Client: A lone phenylalanine sits among the helical residues of this binding site. The target is a helix-turn-helix domain protein from a mine drainage metagenome: MAHKKKHALCYLRTHRRLWGLTQQDLAGLMGFQSAGHVSRIENGKRDPTIETALACEVLFGVSPSVMFPQAYDAVEERVMRDIHRLDGTLSDTSAVDLRKRELLSSAFARAITRPNAC

The starting design is an 82-residue minibinder: KPLSELPKEERKEIREKKSMLYEFGLESRRKDTTIEDLERIMKALRKIIARLKELGSEQTLNLAELLYEAVKEKYERMVREA

This is the structural model for those sequences.
């Protein structure tokens, strides 16, 4: 069982079981030494590496942000806070800073339009 | 239309409104946000949007309108599920 406070920490177990793969099968496909590594990721006790998240996309056709939504949401919230902080330091009149604000605004806009688990 | 072409007082006000948009965006996406919180945020956003229309701040206005729609969608979902 994944995390009791959250409905879905990630969807790796769901996709693995849908296709009838054991944790050992998946470990082999991902290049892991043991099923225990898969179990830790499925239960939220270990974050996937970027290589692992990409391998899941290769195998299941599911993007990292869809496969690992709780991890993505945590990163998204931190980045949104850092966008706010950085924006507050920028000049109103510098062309470089105005260009930075364009990026920060569009990234924030993408984040607020993405559905999250809550 | 760049901020650099606006009077100092208007630039300051736009920055303050944008800071509020960032704070509301973060607040509205928390797991513990309530229906009452979303109602308060929507009310505040309507005032911010009206003021940004007066200032002629197209970019910040577009962001505020996107946020309002995102907050409204979450509000409607939470009301349906209550």
């Amino acid at each position: 069982m994944a995390h009791k406070k959250k409905h879905a920490l990630c969807y790796l177990r769901t996709h693995r079981r849908l296709w009838g793969l054991t944790q050992q099968d998946l470990a082999g496909l991902m290049g892991f030494q043991s099923a225990g590594h898969v179990s830790r990721i499925e239960n939220g006790k270990r974050d996937p590496t970027i290589e692992t998240a990409l391998a899941c996309e290769v195998l299941f056709g599911v993007s990292p942000s869809v496969m690992f939504p709780q991890a993505y949401d945590a990163v998204e919230e931190r980045v949104m806070r850092d966008i706010h902080r950085l924006d507050g330091t920028l000049s109103d009149t510098s062309a470089v800073d105005l260009r930075k604000r364009e990026l920060l605004s569009s990234a924030f806009a993408r984040a607020i339009t993405r559905p999250n688990a809550c | 239309k760049p901020l650099s072409e606006l009077p100092k007082e208007e630039r300051k006000e736009i920055r303050e409104k944008k800071s509020m948009l960032y704070e509301f965006g973060l607040e509205s996406r928390r797991k513990d946000t309530t229906i009452e919180d979303l109602e308060r945020i929507m009310k505040a956003l309507r005032k911010i949007i009206a003021r940004l229309k007066e200032l002629g701040s197209e970019q910040t206005l577009n962001l505020a309108e996107l946020l309002y729609e995102a907050v409204k969608e979450k509000y409607e979902r939470m009301v349906r599920e209550a």

Consultant: Every structure and change in binding here is computed, not measured. Each step mutates the best binder so far, the working design.

Client: Take Arg15Lys with Lys74Glu. Binder Arg15 forms a salt bridge with target Asp92, and Lys74 touches target Cys118. How does affinity compare?

Consultant: It is predicted to be lower, so both are dropped. Lys15 keeps the bridge but approaches the target's like-charged Arg101. Glu74 hydrogen-bonds to target Asn116, while binder Arg29 loses contacts nearby. Either mutation could be responsible.

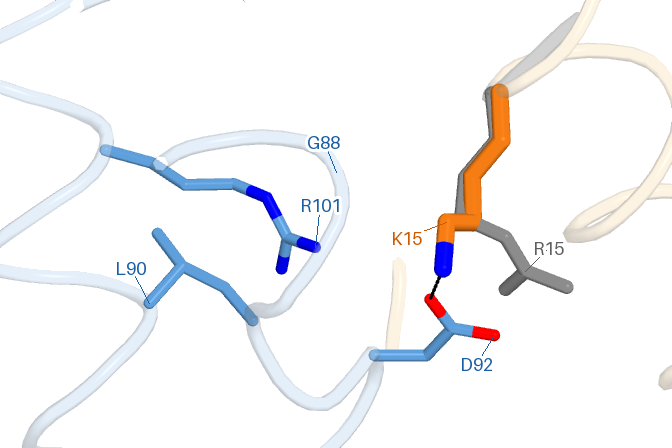
Arg15Lys near Asp92 and Arg101, with the old side chain gray, the new orange and target residues blue. The close-ups each come from a single predicted structure, whose polar contacts are dashed; a bond that most other predictions lack is treated as absent in the text.

Client: Lys18, on the first helix, hydrogen-bonds to target Ser105 near Arg101. Which way does Lys18Asp move binding?

Consultant: Neither way, in the prediction. Aspartate loses that bond and sits near the target's acidic Asp87, perhaps trading one repulsion for another.

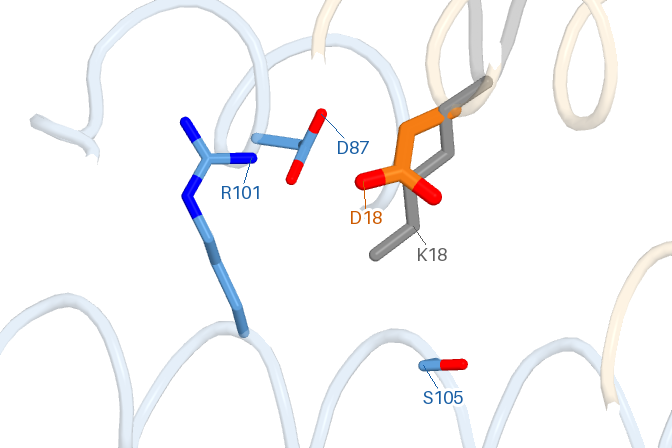
Lys18Asp with target Asp87, Arg101 and Ser105.

Client: Is binding gained or reduced when Arg15Lys comes with Leu21Val? Arg15 pairs with target Asp92, and Leu21 grazes target Phe108.

Consultant: Neither; it is modelled as unchanged. Lysine keeps the bridge and valine the faint contact. That casts suspicion on Lys74Glu earlier, without proving it.

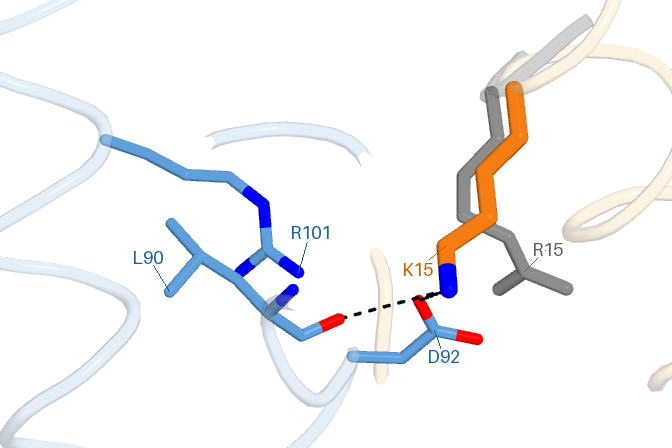
Arg15Lys with target Leu90, Asp92 and Arg101.

Client: Leu66, on the third helix, brushes target Ala109, Ile112 and Thr113. Is binding worse or better with Leu66Gln?

Consultant: Predicted binding stays about level. Glutamine brushes the same residues, so this position seems peripheral enough to accept a polar group.

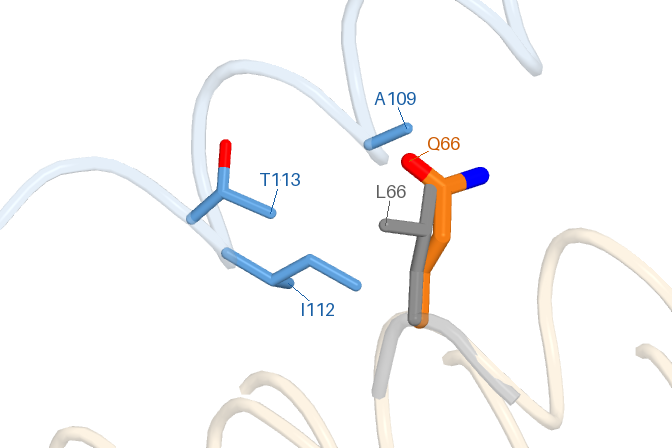
Leu66Gln with target Ala109, Ile112 and Thr113.

Client: How do you rate Leu3Ala? That loop leucine rests against target Asp92.

Consultant: Most likely neutral for predicted binding. Alanine hardly reaches Asp92, suggesting leucine adds little. The starting sequence remains the working design.

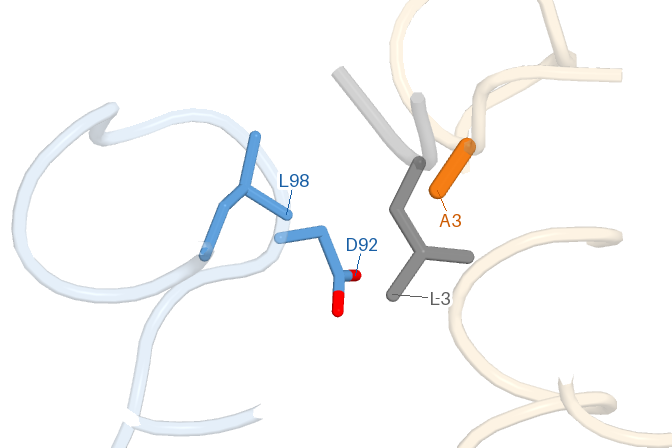
Leu3Ala with target Asp92 and Leu98.

Client: Does Leu3Phe with Gln59Glu retain less affinity? Leu3 meets target Asp92, and Gln59, on the third helix, has no lasting partner.

Consultant: No, it is predicted to hold more, and both enter the working design. Phe3 lies against Asp92, and Glu59 skims target Glu102 and Ser105. The ring may offer more surface, but the contacts explain little and neither mutation is isolated.

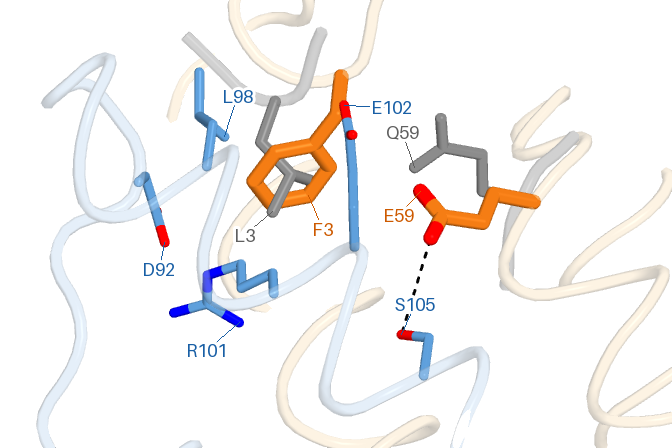
Leu3Phe and Gln59Glu with target Asp92, Leu98, Glu102 and Ser105.

Client: Imagine Phe3Tyr with Glu81Ser. Phe3 touches target Asp92, while Glu81 makes no regular contact. How does affinity compare?

Consultant: Computed affinity is comparable, so neither stays. Tyrosine hydrogen-bonds to Asp92 and reaches target Leu98; Ser81 finds no partner. Contacts lost by binder Arg11, Lys18 and Arg29 may offset the additions.

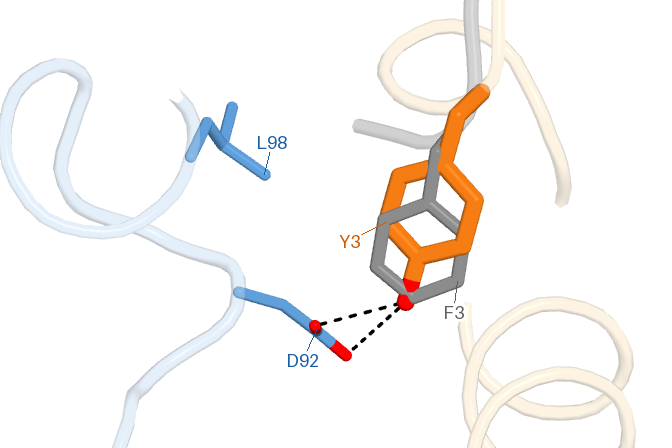
Phe3Tyr with target Asp92 and Leu98.

Client: Which direction for Arg15Pro with Leu21Lys? Arg15 now bonds to the target backbone at Asp87 and Leu90 as well as bridging to Asp92. Leu21 grazes Phe108.

Consultant: Sharply downward, by prediction, and both are rejected. No reliable bound arrangement emerges, so new contacts are unknown. Proline removes the charge and probably distorts the first helix, while lysine may put a charge in greasy surroundings.

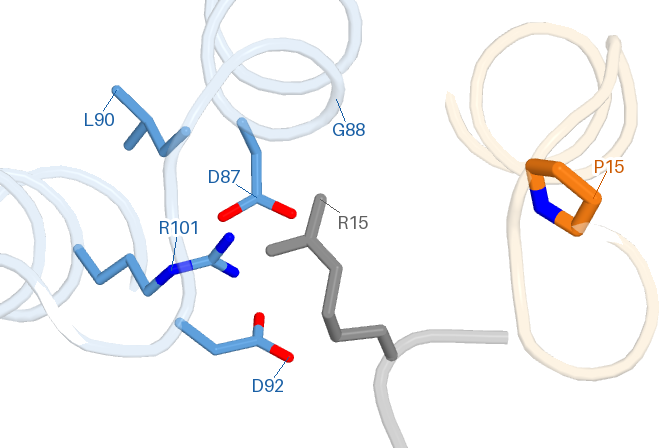
Arg15Pro, laid onto the earlier design's pose, with target Asp87, Leu90 and Asp92.

Client: Leu26, on the first helix, lies against target Met80 and Arg81. Is binding gained or reduced with Leu26Phe?

Consultant: Neither, as modelled. The ring also reaches target His84, but binder Arg29 loses contact with Met80 and Ile112, possibly cancelling any benefit.

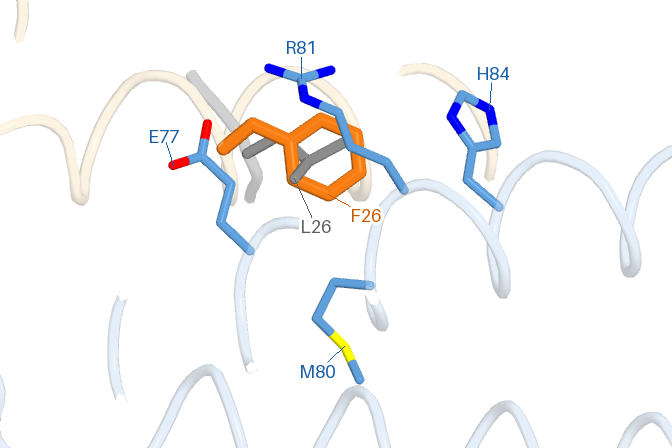
Leu26Phe with target Met80, Arg81 and His84.

Client: Worse or better with Asp32Thr? That loop aspartate has no consistent target contact.

Consultant: No real change is expected. Threonine has no partner either, presumably because the position lies outside the interface.

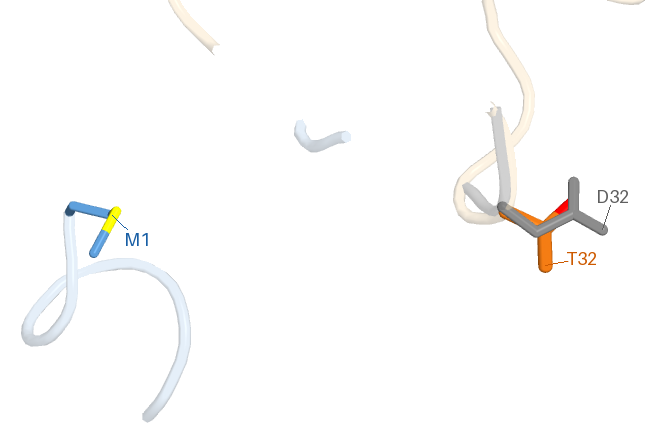
Asp32Thr with target Met1.

Client: Rate Arg11Met. Arg11, on the first helix, leans on target Asp92 and forms a salt bridge with it.

Consultant: Most likely harmful to predicted binding, so arginine stays. Methionine still touches Asp92 but cannot pair with its charge. With no other contact changing, the bridge appears to be what counts.

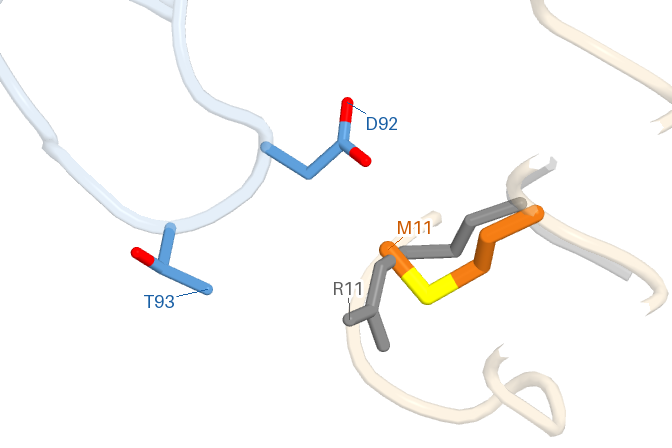
Arg11Met with target Asp92 and Thr93.

Client: Does Tyr22Phe with Leu67Tyr retain less affinity? Tyr22 nestles among target Ile83, His84, Asp87 and Phe108, and Leu67 meets Ile112.

Consultant: Yes, it is predicted to retain less, and both are dropped. Phe22 loses Ile83, along with the hydroxyl that bonds to Asp87 in several variants. Tyr67 still meets Ile112, but its bulk may shift the third helix, since binder Leu63 leaves Phe108. The blame cannot be divided.

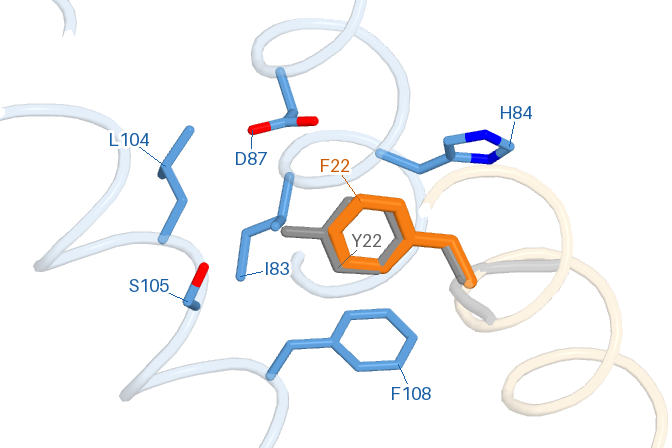
Tyr22Phe with target Ile83, His84, Asp87 and Phe108.

Client: Picture Gly25Trp alone. That first-helix glycine only skims target Met80 and Phe108. How does affinity compare?

Consultant: It is predicted to be higher, and Trp25 joins the working design. The ring contacts target Glu76, Met80, Phe108, Ala111 and Ile112, apparently filling a largely hydrophobic space that glycine leaves empty. Binder Leu26 and Arg29 give up Met80, while Leu21 settles against Phe108 and Lys18 pairs with Asp87.

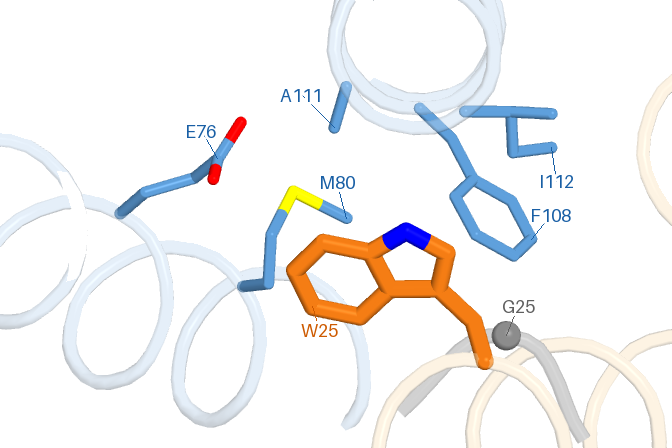
Gly25Trp with target Glu76, Met80, Phe108, Ala111 and Ile112.

Client: Which way does binding go with Phe3Ser and Arg15Ala? Phe3 rests on target Asp92, and Arg15 bridges to it.

Consultant: Downward, in the prediction, so neither is kept. Neither small side chain holds a target contact. The lost bridge is a plausible cause, since position 3 tolerates alanine earlier, but losing the ring may matter too.

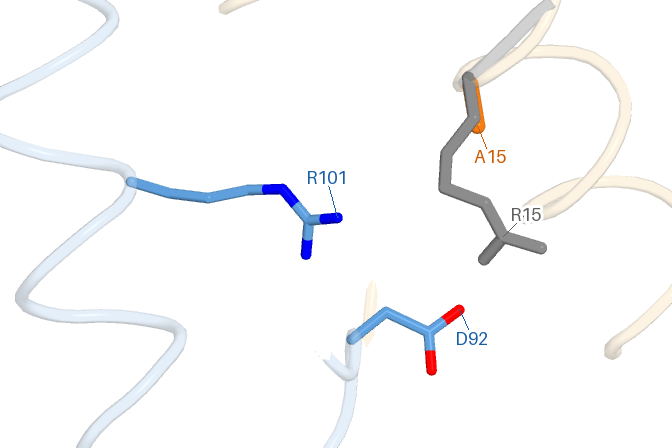
Arg15Ala with target Asp92 and Arg101.

Client: Leu26 now touches just target Arg81. Is binding gained or reduced with Leu26Met?

Consultant: Neither; computed binding holds steady. Methionine keeps that contact, so various hydrophobic side chains seem to serve here.

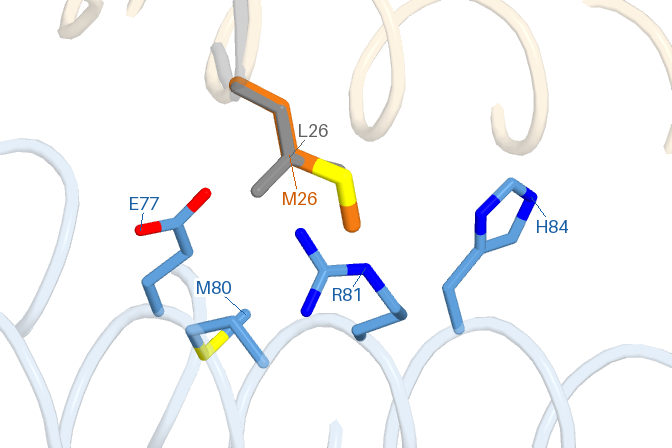
Leu26Met with target Met80, Arg81 and His84.

Client: Worse or better with Glu23Ser and Ala70Lys? Glu23 lies against target His84, and Ala70 just reaches Ile112.

Consultant: Predicted binding is about the same, so the working design stands. Ser23 mostly withdraws from His84, while Lys70 lies along Ile112 and hydrogen-bonds to the backbone of target Arg114. The effects may cancel, or both may be small.

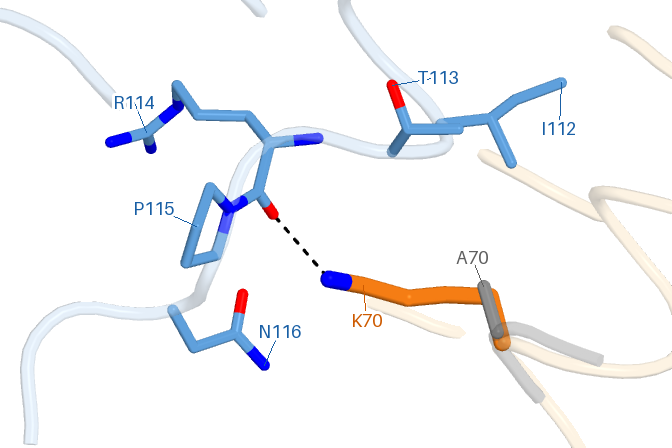
Ala70Lys with target Ile112 and Arg114.

Client: How do you rate Leu67Pro? Leu67, within the third helix, contacts target Ile112.

Consultant: Most likely very harmful to predicted binding, so leucine stays. Proline still touches Ile112, but binder Tyr22 loses its contact with Met80 and its hydrogen bond to Asp87. Proline lacks the backbone hydrogen a helix needs, so distortion probably spreads across the interface.

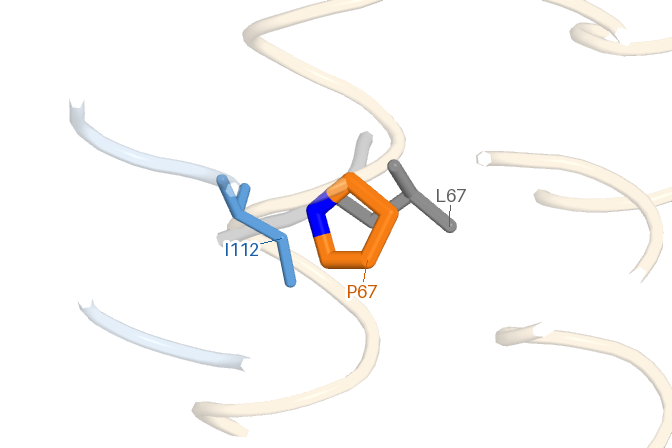
Leu67Pro with target Ile112.

Client: Which design comes out best overall?

Consultant: The one carrying Leu3Phe, Gly25Trp and Gln59Glu, predicted to bind far better than the start, with a confidently modelled interface: KPFSELPKEERKEIREKKSMLYEFWLESRRKDTTIEDLERIMKALRKIIARLKELGSEETLNLAELLYEAVKEKYERMVREA

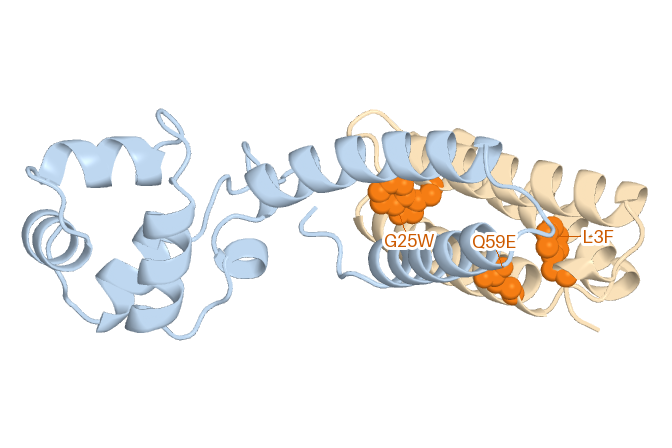
The final complex, with the target pale blue, the binder pale orange and the mutated side chains as orange spheres.

Client: So what does this target want from a binder?

Consultant: The predictions favor a large aromatic at binder position 25, against the target's hydrophobic patch of Met80, Phe108, Ala111 and Ile112. Around it, Tyr22 spans the target's helices and hydrogen-bonds to Asp87, while binder leucines 21, 63 and 67 cover Phe108, Ala109 and Ile112.

They also favor positive charge facing target Asp92: arginine at binder position 11, and arginine or probably lysine at 15. Phe3 and Glu59 are supported only as a pair, with Glu59 hydrogen-bonding to target Ser105 in the final model. Binder positions 18, 26, 32 and 66 tolerate the substitutions tried.

They argue against proline in the contacting helices, stripping the charges facing Asp92, and changing Tyr22 and Leu67 together. Extra contacts alone do not assure better predicted binding, since neighbors often lose theirs.